# Mutating a minibinder against phage antitermination protein Q

The target was phage antitermination protein Q from Vibrionaceae, possibly a single domain of it.

Target sequence: MATPRKELDTLMEMWARWVHLGGVLPSSASLMEVMIANKGVMCFGSGGKKSPVVDSVEARIESALMALAEKKPVVAKVVRIHYGAIRLKGVAPEADQATIAHAMGVSLRTYRRYLAQGRDHINHSLGR

Starting binder: SLAKILVNWYEEYYGFENLEFLLVAINILIKEAKKKGEKSKKLIKLGKEMKKIVKERIKERESQ

The two are predicted to dock like this:
């Protein structure tokens, strides 16, 4: 039986990749890798529907984070940073949570609390 | 407006060149907020405002 935390982490990694490829073309990524990912993104649904929401867990996660940001923008930001969808200026990609928390101006305890809140919000939004 | 701040944040922070995927997420936001009834009126308004701004930005991008 797969743990719910591991299943969510897998979904969040898929979402982070989707955001990364849709928002920034990394200088190290090959053009072929971008074309393959773009095809995957463009094939979220049929050409007859503009919103392939049933097949797009990444878009549902993004929507949940948009909703979260309306009242708790820092919680949403913690989630995006934790799963690698965005990078903080001056913070190494492999930095530990304490370093990230300091860069964001919150305690490590607050950072972890925000991350838990964000995970709960996303799980709820996904019906999990 | 909060909607404009969030869309500006998306463009600056993510460097999105393809805003069309934001529209997918925004449409989901509106649909899910409507399911929760009128308690989510602020979210519906936010979603509609973001949608308008993103559509305008896509149109401006295509005219350059």
């Amino acid at each position: 039986m797969a743990t719910p935390r591991k299943e969510l982490d897998t979904l969040m990694e898929m979402w982070a990749r989707w955001v990364h490829l849709g928002g920034v073309l990394p200088s190290s990524a090959s053009l072929m890798e971008v074309m393959i990912a773009n095809k995957g993104v463009m094939c979220f649904g049929s050409g007859g529907k503009k919103s392939p929401v049933v097949d797009s867990v990444e878009a549902r996660i993004e929507s949940a984070l948009m909703a979260l940001a309306e009242k708790k923008p820092v919680v949403a930001k913690v989630v995006r940073i934790h799963y690698g969808a965005i990078r903080l200026k001056g913070v190494a990609p492999e930095a530990d949570q304490a370093t990230i928390a300091h860069a964001m101006g919150v305690s490590l305890r607050t950072y972890r609390r925000y991350l838990a809140q964000g995970r709960d919000h996303i799980n709820h939004s996904l019906g999990r | 407006s909060l909607a404009k701040i969030l869309v500006n944040w998306y463009e600056e922070y993510y460097g999105f060149e393809n805003l069309e995927f934001l529209l997918v997420a925004i449409n989901i936001l509106i649909k899910e907020a409507k399911k929760k009834g009128e308690k989510s009126k602020k979210l519906i308004k936010l979603g509609k405002e973001m949608k308008k701004i993103v559509k305008e930005r896509i149109k401006e991008r295509e005219s350059q």

All structures and binding effects described here came from computational prediction, not from laboratory tests.

## The face of helix 2 and its neighbors

Round 1 changed F to V at position 21, in the binder's second helix, and L to Y at position 43, in its third. F21 had rested against target W18, and L43 against target A67 and E70. The mutations were predicted to compromise affinity severely. No reliable complex emerged. Valine may have been too short to cover W18, or tyrosine too bulky beside A67.

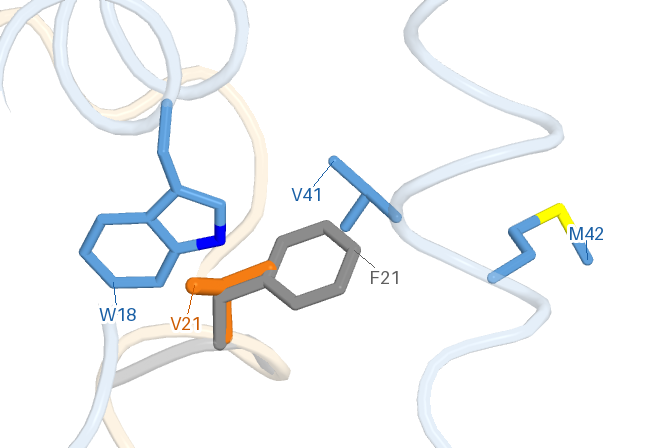
F to V at position 21 near target W18, V41 and M42, with the old side chain in gray, the new one in orange and target residues in blue. Only one of the repeated predictions is pictured each time, with dashes for its possible hydrogen bonds; a bond that most other predictions lack is treated as absent in the text.

Round 2 changed I to M at position 26 and I to Q at position 28, both in helix 2. I26 had touched target M66, while I28 lay across target A59, R60 and S63. Given these mutations, the binder was expected to bind much worse than the parent sequence, and it could not be placed with confidence. Two branched hydrophobic side chains had become flexible ones, one of them polar, which plausibly loosened the fit.

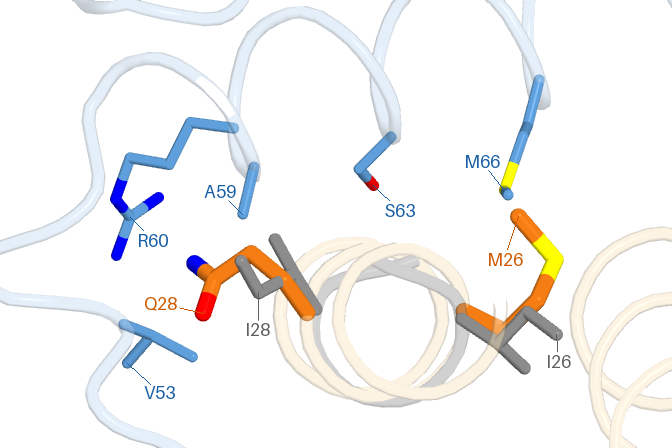
I to M at position 26 and I to Q at position 28, with target A59, R60, S63 and M66.

Round 3 changed Y to E at position 13, in helix 1, and A to P at position 25, in helix 2. Y13 had leaned on target I86. A25 had sat against target E62, S63 and M66, with a backbone hydrogen bond to S63. With this pair, the modelled binder gripped the target worse, and its position was uncertain. Glutamate is a poor partner for isoleucine, and proline can strain a helix, but this round could not separate the two.

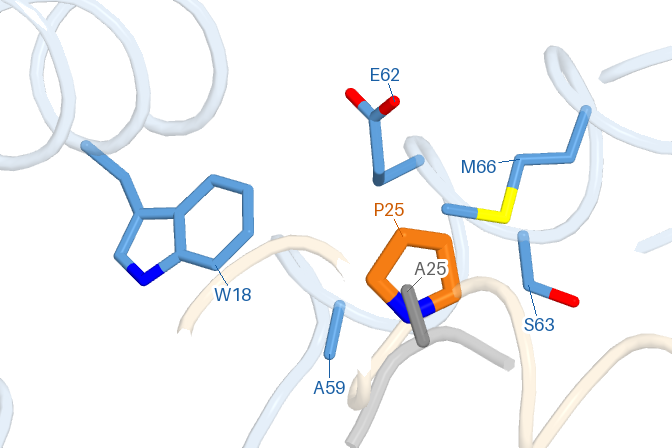
A to P at position 25, with target W18, E62, S63 and M66.

Round 4 changed Y to F at position 10, in helix 1, and L to T at position 29, in helix 2. Y10 had hydrogen-bonded to target E62 and R80 and touched both, along with M66. L29 had contacted target A67 and made a backbone hydrogen bond to S63. Introducing the mutations sharply decreased predicted affinity and left no trustworthy binding mode. Losing the tyrosine hydroxyl or shortening the leucine could each have been responsible.

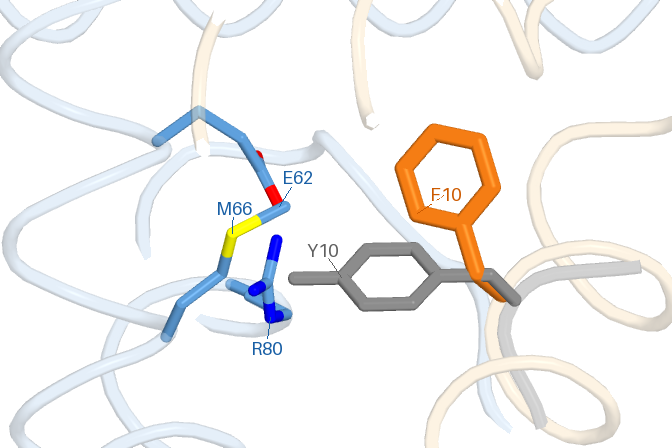
Y to F at position 10, with target E62, M66 and R80.

Round 5 changed only A to G at position 25, removing the methyl group nestled among target E62, S63 and M66. In the prediction, this variant seemed to bind far less strongly than the parent sequence, with no dependable placement. Glycine probably left a gap in the interface and made helix 2 less stable.

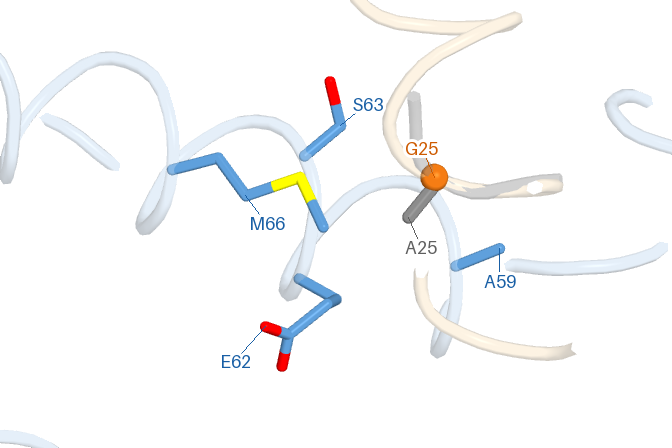
A to G at position 25, with target A59, E62, S63 and M66.

## Helix 1 and the surface around target W18

Round 6 changed L to M at position 6, in helix 1, and F to Q at position 21. L6 had only grazed target A69, and F21 had rested on target W18. The mutations boosted predicted affinity, and the variant became the parent sequence.

M6 brushed target M66 and A69. Q21 kept the contact with W18, hydrogen-bonded to its backbone and reached target G22 and V53. Binder Y14 gained a contact and a hydrogen bond with target E62, while binder L2 left target E70. An amide may have suited this exposed backbone better than a phenyl ring, although neither mutation was tested alone.

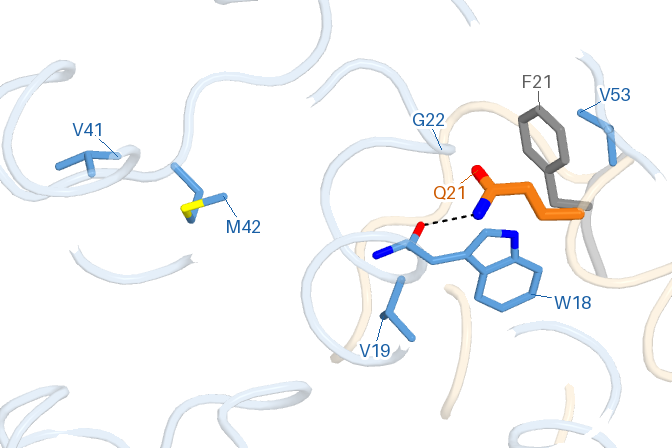
F to Q at position 21, with target W18, G22 and V53.

Round 7 changed Y to F at position 14, in helix 1, and L to Y at position 29. Y14 had touched target V19, E62 and I86 and hydrogen-bonded to E62 and R80. L29 had lain against target M66 and A67. Given both mutations, the binder was expected to bind worse.

F14 touched only target W18 and V19, without either hydrogen bond. Y29 kept the leucine's contacts, but binder L22 lost target M66 and binder L43 lost target A67. The missing hydroxyl was a likely cost, and the larger residue at 29 may have crowded its neighbors.

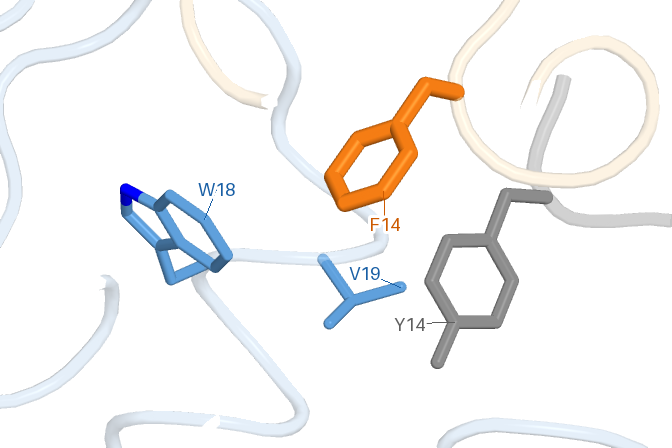
Y to F at position 14, with target W18 and V19.

Round 8 changed Y to W at position 14 and L to S at position 46. Y14 had bridged target E62 and R80, and L46, in helix 3, had rested on target E70. With these mutations, the modelled binder gripped the target about the same, and the parent sequence was retained.

W14 lay against target W18, V19 and E62, while S46 scarcely reached E70. Binder R61 also came near the like-charged target K50. The broad indole ring may have made up for the lost hydrogen bonds, and the contact at 46 appeared dispensable in this pairing.

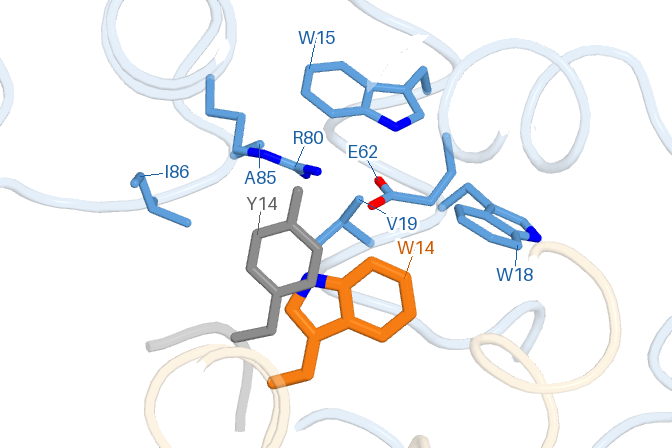
Y to W at position 14, with target W18, V19, E62 and R80.

## Helix 2 along target D55 to M66

Round 9 changed I to Y at position 26 and I to T at position 28. I26 had touched target M66, and I28 had spanned target D55, A59, R60 and S63. Introducing the pair greatly decreased computed affinity. The binder docked differently, with Y26 on target L25 and T28 on target L21. As in round 2, replacing both isoleucines seemed to spoil the fit to the original site.

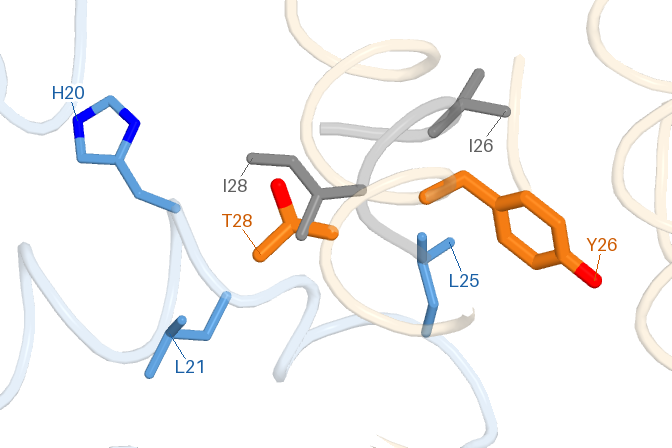
I to Y at position 26 and I to T at position 28, with target H20, L21 and L25.

Round 10 changed A to P at position 25 and K to E at position 55, in helix 3. A25 had touched target E62 and M66, whereas binder K55 had no consistent target contact. The variant seemed, by prediction, to bind more strongly than the parent sequence, and replaced it.

P25 contacted target W18 and S63 as well as E62 and M66, while binder E55 stayed off the target. Binder L2 regained target E70, and binder M6 settled onto target M66. The compact proline ring probably filled space that alanine left open and glycine had widened, though an indirect contribution from E55 could not be excluded. The loss in round 3 may therefore have come from the glutamate at 13, or from the different parent sequence.

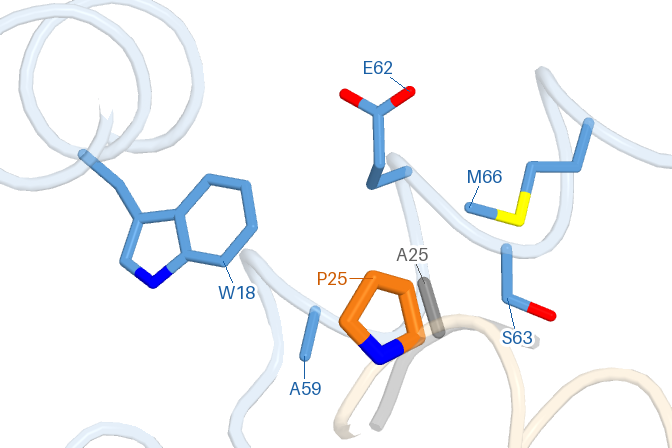
A to P at position 25, with target W18, E62, S63 and M66.

Round 11 changed K to R at position 31, in helix 2, where the lysine had just skimmed target D55. The mutation was predicted to boost affinity and was carried into the parent sequence. R31 formed a salt bridge with D55. Since the charge was unchanged, the gain likely came from arginine's longer reach and its flat guanidinium group, which pairs well with a carboxylate.

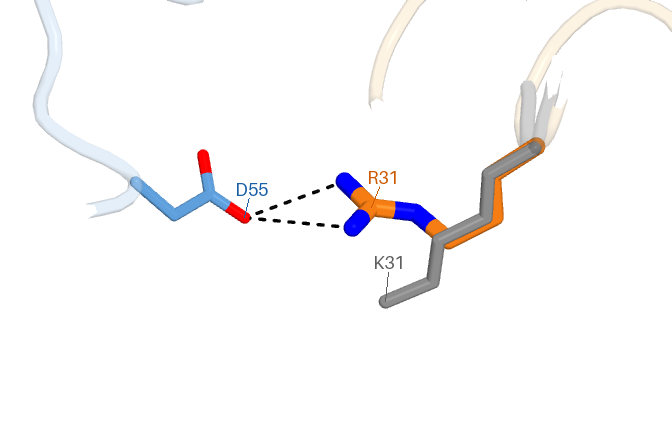
K to R at position 31, with target D55.

## The connecting loop and the flanks of the interface

Round 12 changed Y to G at position 14 and N to D at position 18, in the loop after helix 1. Y14 had linked target V19, E62, R80 and I86, while binder N18 had lightly touched target G22. Given these mutations, the binder was expected to bind far worse. No convincing complex was obtained. Removing the entire aromatic side chain was the more obvious cause, but the new negative charge may have contributed.

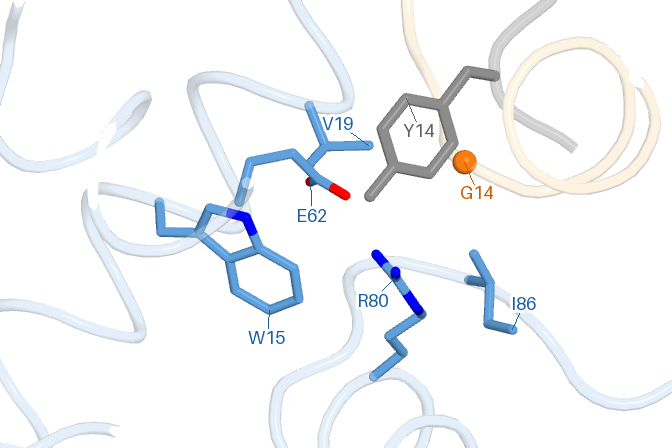
Y to G at position 14, with target V19, E62, R80 and I86.

Round 13 changed K to M at position 42 and L to Y at position 43, both in helix 3. K42 had grazed target E70, and L43 had rested on target A67 and E70. With this pair, the modelled binder gripped the target much worse.

M42 touched target K71 and Y43 kept the leucine's partners, but the binder shifted and its L29 lost target M66. Tyrosine at 43 had also featured in round 1, suggesting that its bulk displaced the binder. Removing a positive charge near E70 may have added to the cost.

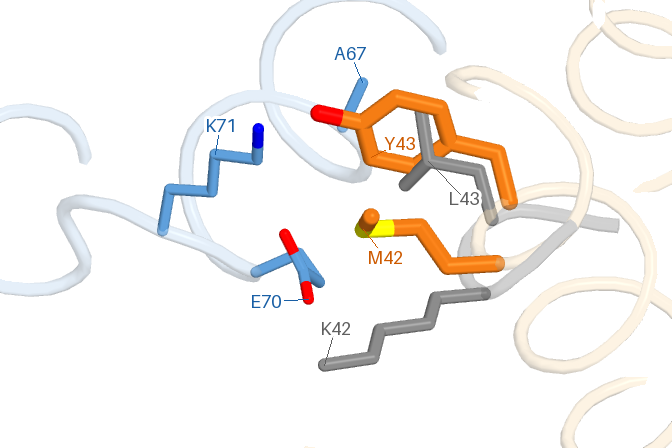
K to M at position 42 and L to Y at position 43, with target A67, E70 and K71.

Round 14 changed K to L at position 36, a helix 2 residue with no lasting target contact. Introducing this mutation decreased predicted affinity substantially. L36 did not engage the target either, yet the binder moved: its I28 and R31 lost target D55, and its L29 lost target M66. No contact at position 36 explained this, so the effect was presumably indirect.

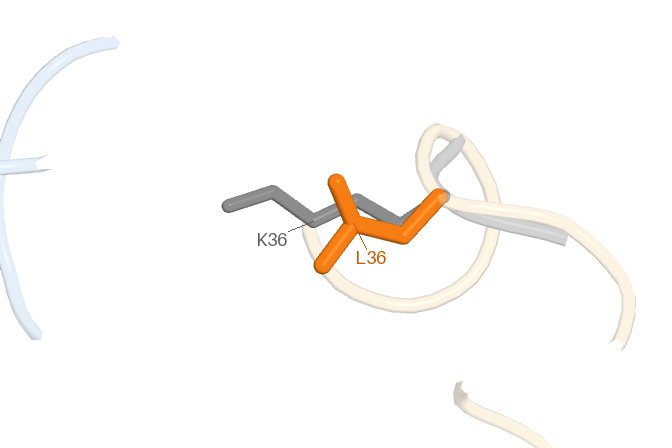
K to L at position 36, with no target residue close enough to be drawn.

## The contacts around target R60, E62 and R80

Round 15 changed Y to Q at position 14 and I to S at position 28. Y14 had hydrogen-bonded to target E62 and R80, and I28 had covered target D55, A59, R60 and S63. The variant seemed to bind far less strongly than the parent sequence in the prediction, which gave no reliable arrangement. Glutamine could form hydrogen bonds but lacked a ring, and serine offered little hydrophobic surface, so both sites probably lost packing.

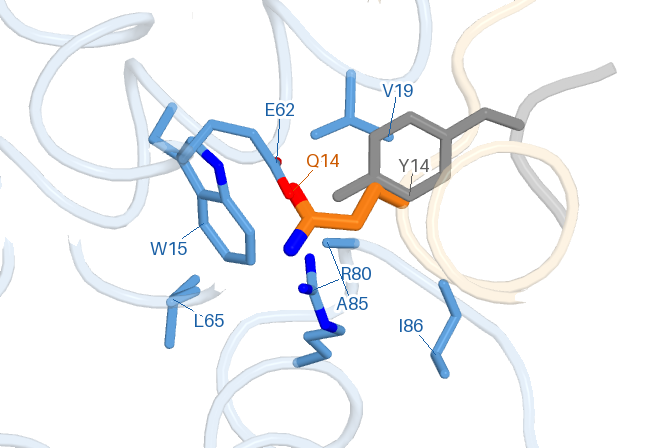
Y to Q at position 14, with target V19, E62, R80 and I86.

Round 16 changed Y to F at position 10 and N to D at position 18. Y10 had hydrogen-bonded to target E62 and R80 and touched M66, while binder N18 had brushed target G22. The mutations heavily compromised computed affinity.

The binder adopted a different placement, with F10 against target S28 and D18 making no stable contact. Together with round 4, this pointed to the Y10 hydroxyl as an anchor. However, aspartate at 18 had also been present in round 12, and neither mutation was isolated.

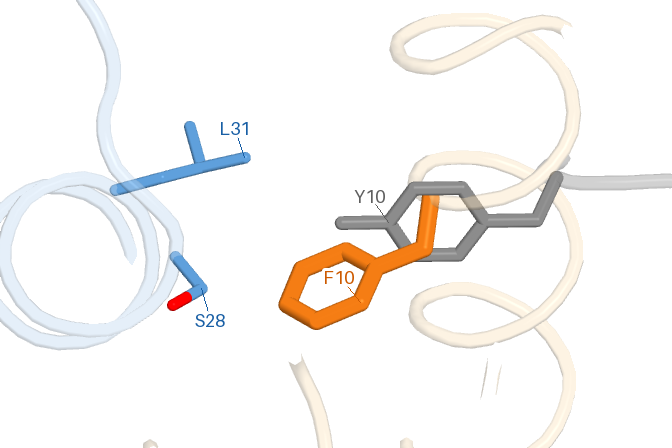
Y to F at position 10, with target S28 and L31.

Round 17 changed Y to F at position 14 alone, removing the hydroxyl that had bonded to target E62 and R80. Given this mutation, the binder was expected to bind worse. F14 moved to target W18 and G22, giving up V19, E62 and I86. The hydroxyl apparently held the ring in place, and phenylalanine, unlike tryptophan in round 8, may have been too small to compensate.

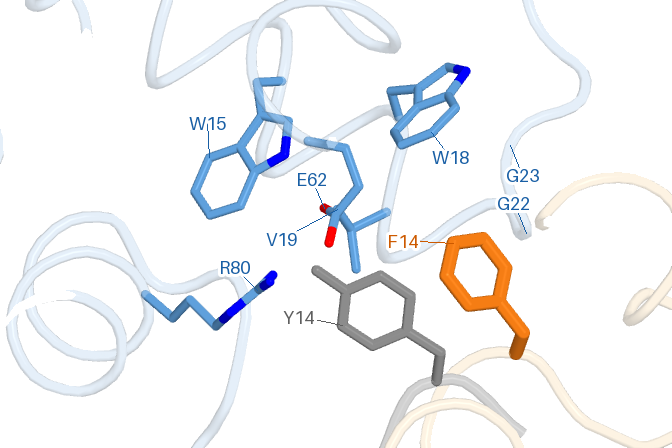
Y to F at position 14, with target W18, G22, E62 and R80.

## The resulting binder

The best design came from round 11. It carried L to M at position 6, F to Q at position 21, A to P at position 25, K to R at position 31 and K to E at position 55. It was predicted to bind far better than the starting binder, with a confidently modelled interface. In that model, binder Q21 rested on target G23 and no longer showed its hydrogen bond to W18.

Final binder: SLAKIMVNWYEEYYGFENLEQLLVPINILIREAKKKGEKSKKLIKLGKEMKKIVEERIKERESQ

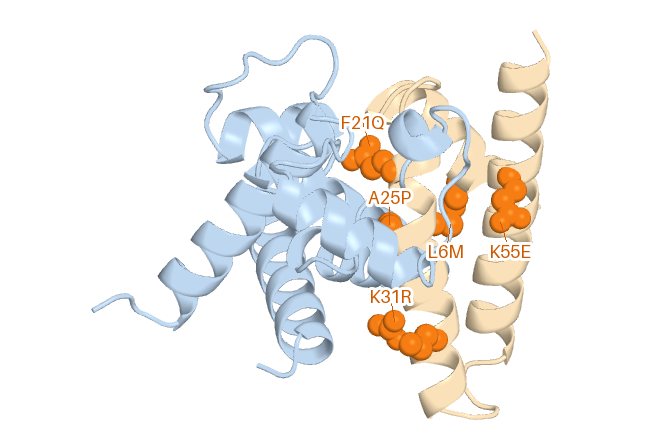
The whole final complex, with the target in pale blue, the binder in pale orange and the side chains that differ from the start as orange spheres.

## What the target favored

The predictions favored tyrosines at binder positions 10 and 14, both hydrogen-bonding to target E62 and R80. Tryptophan was tolerated at 14 in one pairing, but phenylalanine was not. They also favored a compact side chain at 25 against target W18, E62, S63 and M66, with proline in the best design, and arginine at 31 to pair with target D55.

Aliphatic binder residues I26, I28, L29 and L43 covered the target helix from A59 to E70, with M6 and M50 also meeting target M66. Glutamine suited position 21 alongside M6, and position 46 appeared forgiving.

The clearest mutations to avoid, each tested alone, were glycine at 25, phenylalanine at 14 and leucine at 36. On paired evidence only, the predictions also disfavored phenylalanine at 10, glutamate at 13, glycine or glutamine at 14, aspartate at 18, polar residues at 28, and replacing I26, L29 or L43.